# An antibody against the helical face of a RelE/ParE toxin

The binder covers a largely helical surface of a type II toxin-antitoxin system RelE/ParE family toxin from Alphaproteobacteria, where exposed hydrophobic side chains lie between charged ones.

Target: MAKSRLEWREAARADLLAIVDYISDDNPDAALALLDDVEAKATQLVDNPKMYQAGRVAGTREMLVRKSYIVVYAEDARAVTILRVLHAAQMWPR

Starting antibody Fv: VH: QVQLVESGAEVKKPGSSVKVSCKASGGYLELLTLSWVRQAPGQGPEWMGGIIPFLGELKYAPKFQGRVTITADDFAGTVYMELSSLRSEDTAMYYCAKFRYISGSLNNSVWGKGTTVTVSS VL: QSVLTQPPSVSAAPGQKVTISCSGSSSNIRADGVSWYQQLPGTAPKLLIYDNSKRPSGIPDRFSGSKSGTSATLGITGLQTGDEADYYCGTRYENIILGIVFGGGTKLTVL

Structure prediction before any mutation:
């Protein structure tokens, strides 16, 4: 079978950009570390797409990154799709 | 704080090309959203294109599509903009600018001092 | 032929209030956050307002912004001679995360 791809929805790319941009003004080292951690953990999902528990929204799963960030994703036979990247205190999906 | 410094002013002939550099310091180039914005005399600013290295994002405004090339050199901490097939209308101040993406709004929070490109016979 | 339309000039006396309008469309101003920039002579533009009404640190509260429908407005109260500048509105270019469209600019004269 073809291996799943890792895909990022435009909203997730915008989320990540906003988070990295916000942190990097005051703490570029922390921003880089967060980015590296998000990318590494998202890449692991290709091999283990059901690794994390079901999320708040049906059909999604939630991956915690650095205690404070949640990566919301979905998976199917074709791909792991990153849907959102949220700060844990953010109100979502609402 | 990130600082942006463009390369020096240039005078070019019609039909030639110009390559302007923007050195970024005080941060990691990989993390920066960088754009090129130009401003002709007496005119408003005009976004030409930009790059977000860590997202692999590279976009050009339709007006400049096919004539502008933006590249980044992570080791040098430098972004380049090359504009080809120059015309007199390309005479302008060229700025390197850092975008901020806050609350769904895109804005340029840090600007270089700008560099003049003059296109004349 | 700017996508975002601004009056070419406005003027008012020191201490007075002025507003500068920015007219766009449903695909830009209605859909996206509006930013405002001040450009003093011989300098690069400086951000005054982002996300319609928010001020960056260091921008005094006599600068305000608002948006209604496809129009945005910059308000400046307590005008000072140092406010004499060109003012530009800006909004996101299409639905991509990179890019900005600027208005044609408004020259503010303080008399």
């Amino acid at each position: 079978m073809a291996k799943s791809r890792l895909e990022w929805r435009e909203a997730a790319r915008a989320d990540l950009l906003a988070i990295v941009d916000y942190i990097s003004d005051d703490n570029p080292d922390a921003a880089l570390a967060l980015l590296d951690d998000v990318e590494a953990k998202a890449t692991q999902l290709v091999d283990n797409p059901k690794m994390y528990q079901a999320g708040r929204v049906a059909g999604t799963r939630e991956m915690l990154v650095r205690k404070s960030y949640i990566v919301v994703y979905a998976e199917d036979a074709r791909a792991v799709t990153i849907l959102r990247v949220l700060h844990a205190a953010q109100m979502w999906p609402r | 704080q990130v600082q942006l410094v463009e390369s020096g002013a240039e005078v070019k002939k019609p039909g030639s090309s110009v390559k302007v550099s923007c050195k970024a310091s005080g941060g990691y180039l990989e993390l920066l959203t960088l754009s090129w914005v130009r401003q002709a005399p007496g005119q408003g600013p005009e976004w030409m294109g930009g790059i977000i290295p860590f997202l692999g994002e590279l976009k050009y405004a339709p007006k400049f599509q096919g004539r502008v090339t933006i590249t980044a050199d992570d080791f040098a901490g430098t972004v380049y903009m090359e504009l080809s097939s120059l015309r007199s209308e390309d005479t302008a101040m060229y700025y390197c600018a850092k975008f901020r993406y806050i609350s769904g709004s895109l804005n340029n929070s840090v600007w270089g001092k700008g560099t003049t490109v003059t296109v004349s016979s | 032929q700017s996508v975002l339309t601004q009056p070419p000039s406005v003027s008012a006396a020191p201490g007075q209030k002025v507003t500068i309008s920015c007219s766009g469309s449903s695909s830009n101003i209605r859909a996206d956050g509006v930013s405002w920039y001040q450009q003093l002579p011989g300098t690069a533009p400086k951000l005054l307002i982002y996300d319609n009404s928010k001020r960056p640190s260091g921008i005094p509260d006599r600068f305000s912004g608002s948006k209604s429908g496809t129009s945005a407005t910059l308000g400046i109260t307590g005008l000072q001679t140092g406010d004499e500048a060109d003012y530009y509105c800006g909004t996101r270019y299409e639905n991509i995360i990179l890019g900005i469209v600027f208005g044609g600019g408004t020259k503010l004269t303080v008399l």

All structures and binding outcomes here are computational predictions, not measurements. Numbering is sequential along each chain. HC and LC mark the antibody's heavy and light chains; unmarked residues are the target's.

## The two ends of the site

The first candidate changes HC tyrosine 28 to lysine. The tyrosine rests against Pro28, Asp29 and Leu32, hydrogen-bonding to Asp29. The edit is predicted to diminish binding. Lysine keeps only Pro28, probably because a thin, flexible chain cannot cover a ring's footprint.

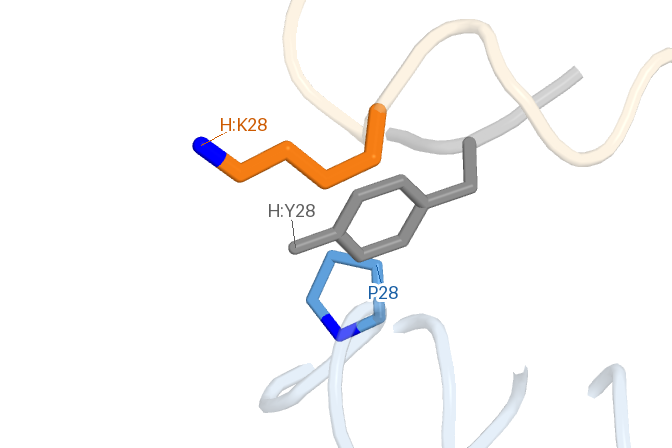
HC tyrosine 28 to lysine beside Pro28, with the old side chain gray (overlaid on the new pose), the new one orange and the target blue. Only one of the repeated predictions is pictured each time, with dashes for its possible hydrogen bonds; some don't hold up in repeat predictions, and the text doesn't count them.

Next, HC leucine 55 to phenylalanine comes with LC isoleucine 97 to leucine. HC Leu55 touches Arg13 and makes a backbone hydrogen bond to it, while LC Ile97 grazes Glu10, Ala14 and Leu17. The pair is predicted to boost binding and becomes the best design so far. HC Phe55 spans Trp8, Arg13 and Leu17; LC Leu97 meets Glu10 and Ala14, with a backbone hydrogen bond to Glu10. Fuller packing at either position could be responsible.

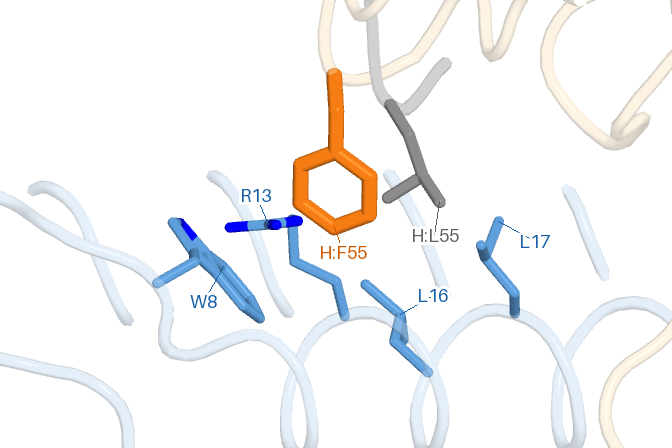
HC leucine 55 to phenylalanine, with Trp8, Arg13, Leu16 and Leu17.

LC leucine 97 to tyrosine then replaces that new contact with Glu10 and Ala14. This candidate is a poorer predicted binder. Tyrosine hydrogen-bonds to Arg13 but gives up Ala14 and the backbone bond, suggesting that a long ring sits less comfortably here.

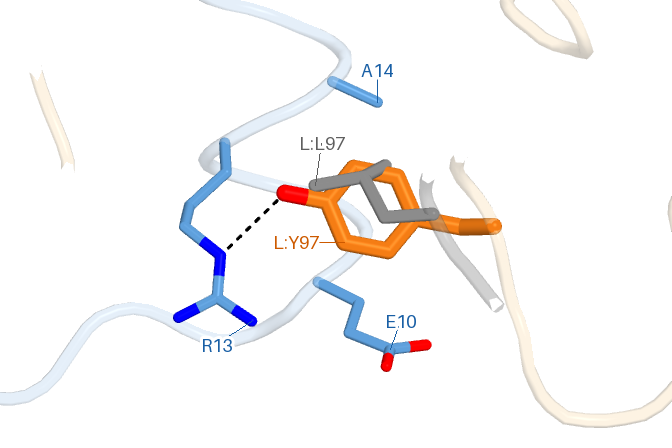
LC leucine 97 to tyrosine, with Glu10, Arg13 and Ala14.

Another candidate combines HC tyrosine 28 to aspartate with HC phenylalanine 54 to valine, whose original ring lies against Leu16, Leu35 and Glu39. It is predicted to bind more weakly. HC Asp28 only brushes Leu32, and HC Val54 touches Leu17 and Leu35. Losing either ring could matter, as could bringing a negative charge near Asp29.

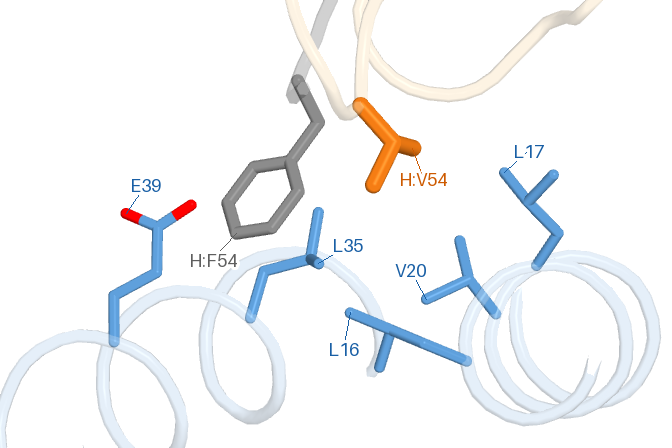
HC phenylalanine 54 to valine, with Leu16, Leu17, Val20, Leu35 and Glu39.

## The charged rim

HC tyrosine 28 to threonine, HC glutamate 57 to serine and HC tyrosine 101 to tryptophan come together. Besides the Asp29 patch, they affect the salt bridge from HC Glu57 to Arg13 and the packing of HC Tyr101 on Ala14 and Leu17. Predicted binding is far worse, and the antibody adopts a different pose. HC Thr28 moves to Glu39, HC Trp101 moves to Asp29 and Leu32, and HC Ser57 finds no lasting partner. Disturbing several anchors at once may unseat the binder.

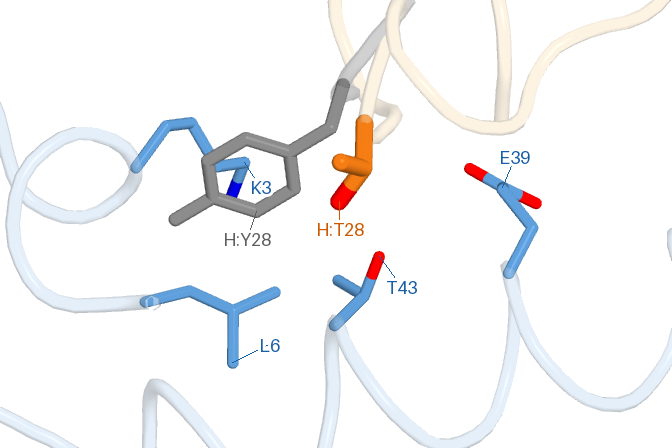
HC tyrosine 28 to threonine near Lys3, Leu6, Glu39 and Thr43, with the old binder overlaid on the new pose.

HC tyrosine 28 to lysine returns with HC arginine 100 to lysine and LC isoleucine 96 to serine. The arginine forms salt bridges with Asp21 and Asp25, and the isoleucine skims Glu10. The combination is predicted to be harmful. HC Lys28 pairs with Asp29 but leaves Leu32, HC Lys100 loses its salt bridges, and LC Ser96 stays peripheral. Keeping a positive charge may not replace arginine's broad guanidinium group.

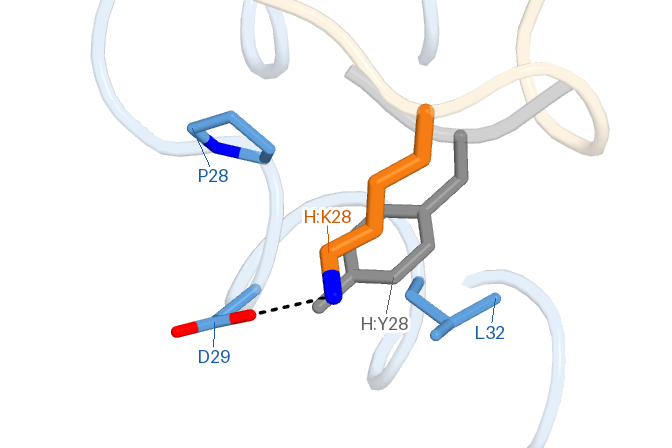
HC tyrosine 28 to lysine, with Pro28, Asp29 and Leu32.

The same lysine edits, replacing the HC Tyr28 packing and HC Arg100 salt bridges, next accompany HC serine 109 to aspartate, a position without steady target contact. This candidate is predicted to bind far more weakly, although HC Lys28 pairs with Asp29 and HC Lys100 with Asp25. HC Asp109 remains off the target. Its charge might disturb the loop, but the contacts do not explain so large a drop.

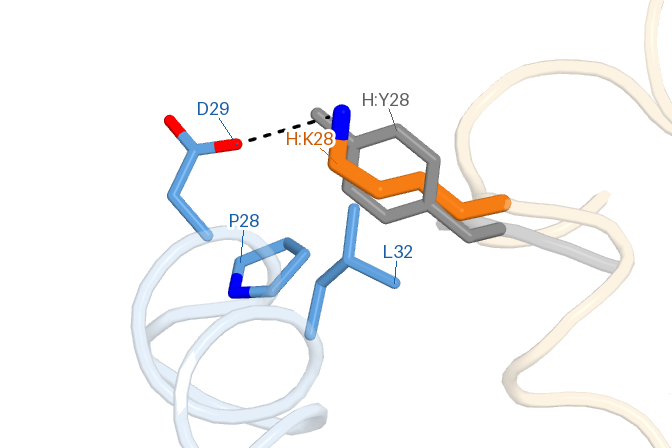
HC tyrosine 28 to lysine in this combination, beside Pro28, Asp29 and Leu32.

## The CDR1 loops

HC glutamate 30 to valine alters a side chain lying against Leu32. The edit is predicted to be helpful and is carried forward. Valine contacts Leu35 instead, and a nonpolar group plausibly suits these leucines better than a carboxylate does.

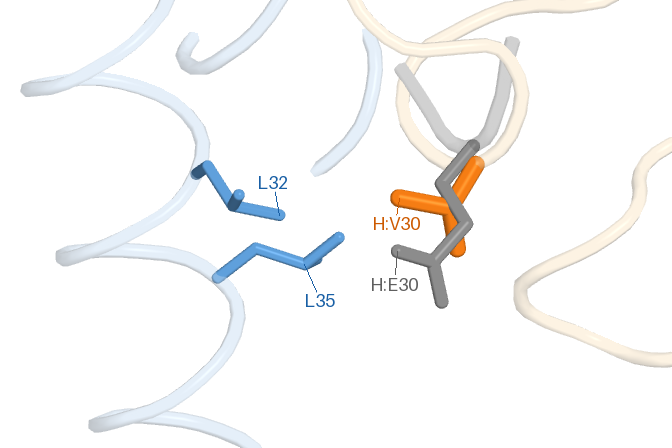
HC glutamate 30 to valine, with Leu32 and Leu35.

LC alanine 31 to aspartate changes a residue with no stable target contact. It is predicted to be harmless but brings no gain, and is not kept. The aspartate also finds no partner.

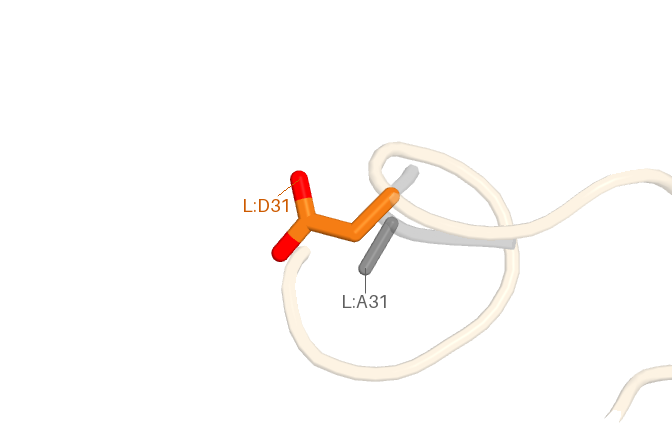
LC alanine 31 to aspartate, with the old binder overlaid on the new pose and no target residue close enough to draw.

Next door, LC aspartate 32 to asparagine removes a charge that likewise sits off the target. Predicted binding is essentially unchanged, so the aspartate stays. Asparagine makes no steady contact either; this stretch seems to lie outside the interface.

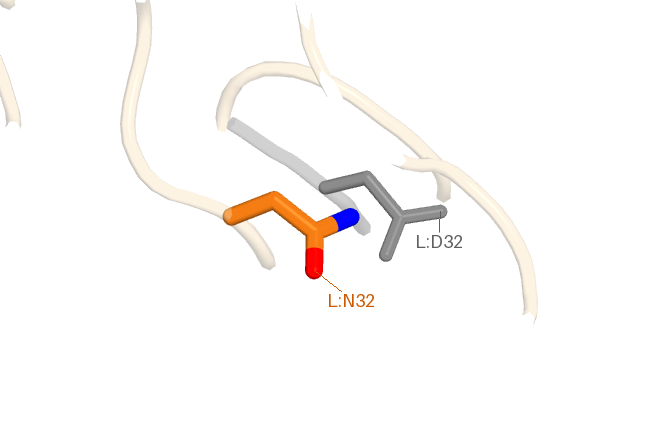
LC aspartate 32 to asparagine, with no target residue near enough to draw.

HC tyrosine 28 to lysine is now tried with HC Val30 in place, the ring still covering Pro28, Asp29 and Leu32. The result is a poorer predicted binder. Lysine retains only Leu32, and HC Arg100 loses its salt bridge to Asp21. Again, the ring's breadth and hydrogen bond seem hard to replace.

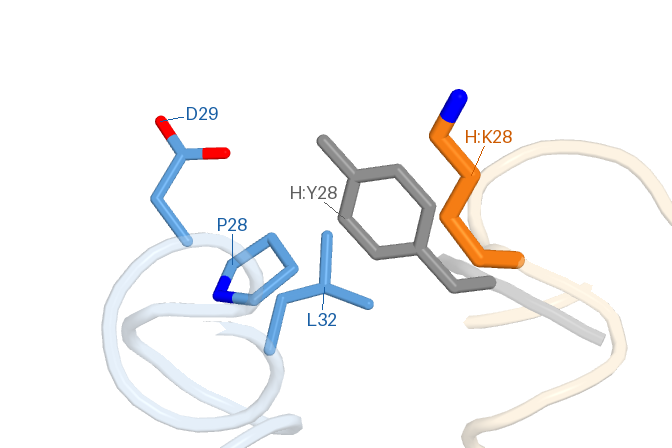
HC tyrosine 28 to lysine in the HC Val30 background, with Pro28, Asp29 and Leu32.

## Around Leu17 and the CDR3 loops

HC isoleucine 52 to phenylalanine enlarges a residue that touches Leu17. This edit is predicted to diminish binding sharply. The new ring still reaches Leu17, but HC Phe55 no longer does, which suggests crowding.

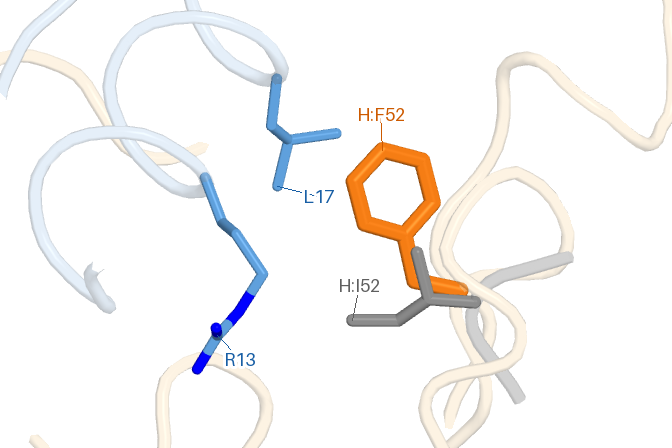
HC isoleucine 52 to phenylalanine, with Arg13 and Leu17.

HC tyrosine 101 to isoleucine replaces a ring that now only grazes Ala14 and Ala18. The candidate is predicted to bind about as well, and is not adopted. Isoleucine settles against Ala14 and Leu17, but HC Arg100 loses Asp25 and LC Leu97 loses Arg13 and Ala14, so gains and losses may cancel.

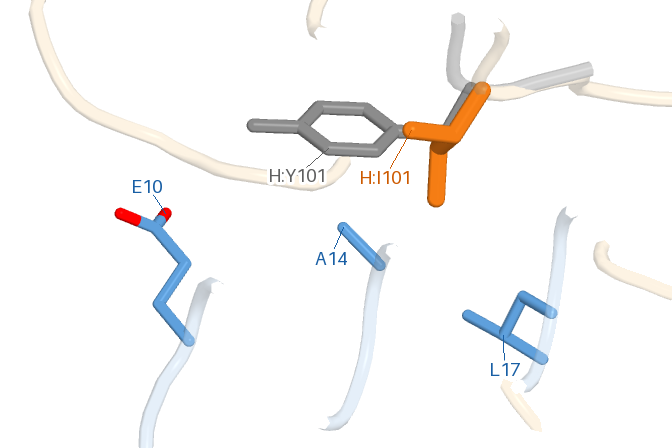
HC tyrosine 101 to isoleucine, with Glu10, Ala14 and Leu17.

HC phenylalanine 99 to isoleucine is combined with LC isoleucine 96 to asparagine and LC glycine 99 to alanine. Of these residues, only LC Ile96 reaches the target, lightly, at Glu10. The candidate is predicted to bind more tightly and becomes the best design so far. None of the new side chains holds a contact, but HC Tyr101 now rests on Leu17 and Ala18. The effect may come through loop shape, and no single edit can be credited.

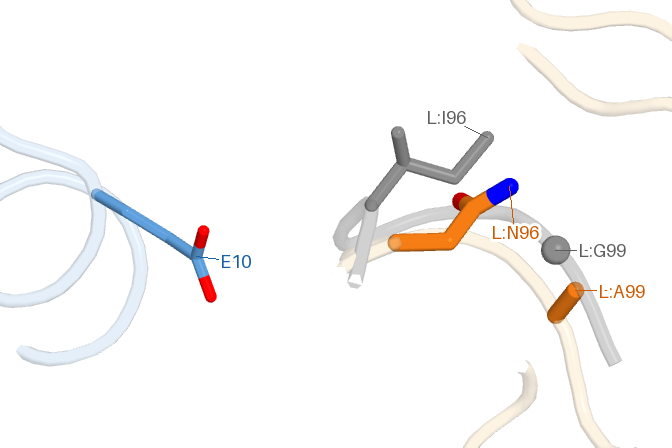
LC isoleucine 96 to asparagine and LC glycine 99 to alanine, with Glu10.

HC phenylalanine 54 to tryptophan and HC phenylalanine 55 to tyrosine come with LC leucine 97 to isoleucine. HC Phe54 covers Leu16, Leu35 and Glu39; HC Phe55 covers Trp8, Arg13 and Leu17; LC Leu97 touches Glu10 and Arg13. This is a much poorer predicted binder. HC Trp54 adds contacts and hydrogen-bonds to Glu39, HC Tyr55 bonds to the Trp8 backbone but leaves Leu17, and LC Ile97 keeps the same partners. Larger, more polar rings may fit badly despite their extra bonds, though no edit is isolated.

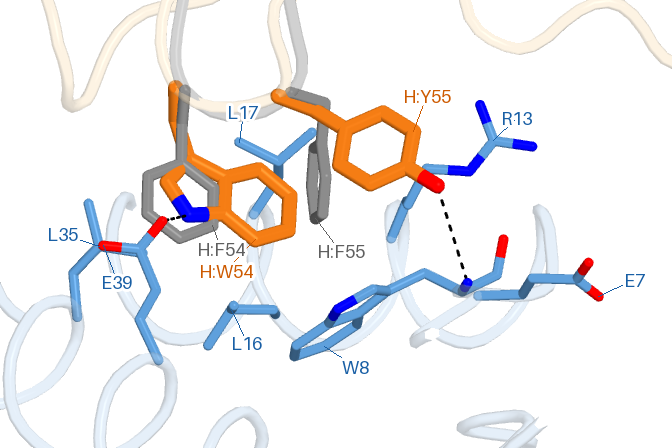
HC phenylalanine 54 to tryptophan and HC phenylalanine 55 to tyrosine, with Trp8, Arg13, Leu16, Leu17, Leu35 and Glu39.

## What the surface wants

The best design overall carries HC Val30, Phe55 and Ile99 with LC Asn96, Leu97 and Ala99. It is predicted to bind far better than the start, with a confidently modelled interface.

Final design: VH: QVQLVESGAEVKKPGSSVKVSCKASGGYLVLLTLSWVRQAPGQGPEWMGGIIPFFGELKYAPKFQGRVTITADDFAGTVYMELSSLRSEDTAMYYCAKIRYISGSLNNSVWGKGTTVTVSS VL: QSVLTQPPSVSAAPGQKVTISCSGSSSNIRADGVSWYQQLPGTAPKLLIYDNSKRPSGIPDRFSGSKSGTSATLGITGLQTGDEADYYCGTRYENNLLAIVFGGGTKLTVL

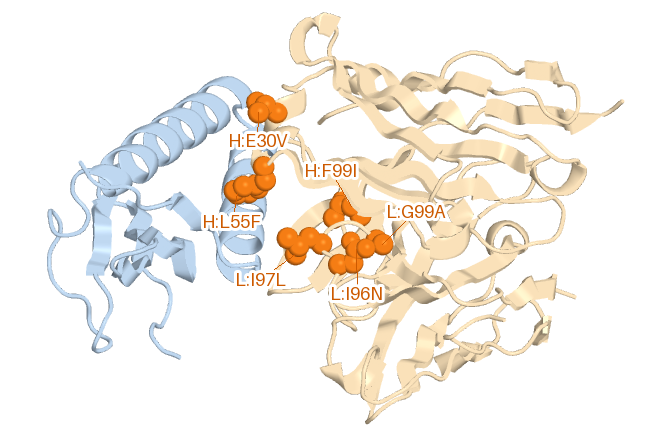
The final complex, with the target pale blue, the binder pale orange and side chains that differ from the start as orange spheres.

The predictions favor a fitted hydrophobic centre: HC Val30 and Leu31 against the target's Leu35 region, compact HC Ile52 on Leu17, and phenylalanines at HC 54 and 55 spanning Trp8, Leu16, Leu17 and Leu35. HC 101 accepts tyrosine or isoleucine. At the edges they favor HC Tyr28 over Pro28, Asp29 and Leu32, and LC Leu97 beside Glu10 and Arg13. Complementary charges complete the modelled interface: HC Glu57 with Arg13, HC Lys98 and Arg100 with Asp21, and LC Arg92 with Glu10.

They argue against lysine at HC 28, phenylalanine at HC 52 and tyrosine at LC 97, and less directly against resizing the HC 54 and 55 rings or replacing HC Arg100. An added hydrogen bond or salt bridge does not appear to make up for a poorer fit.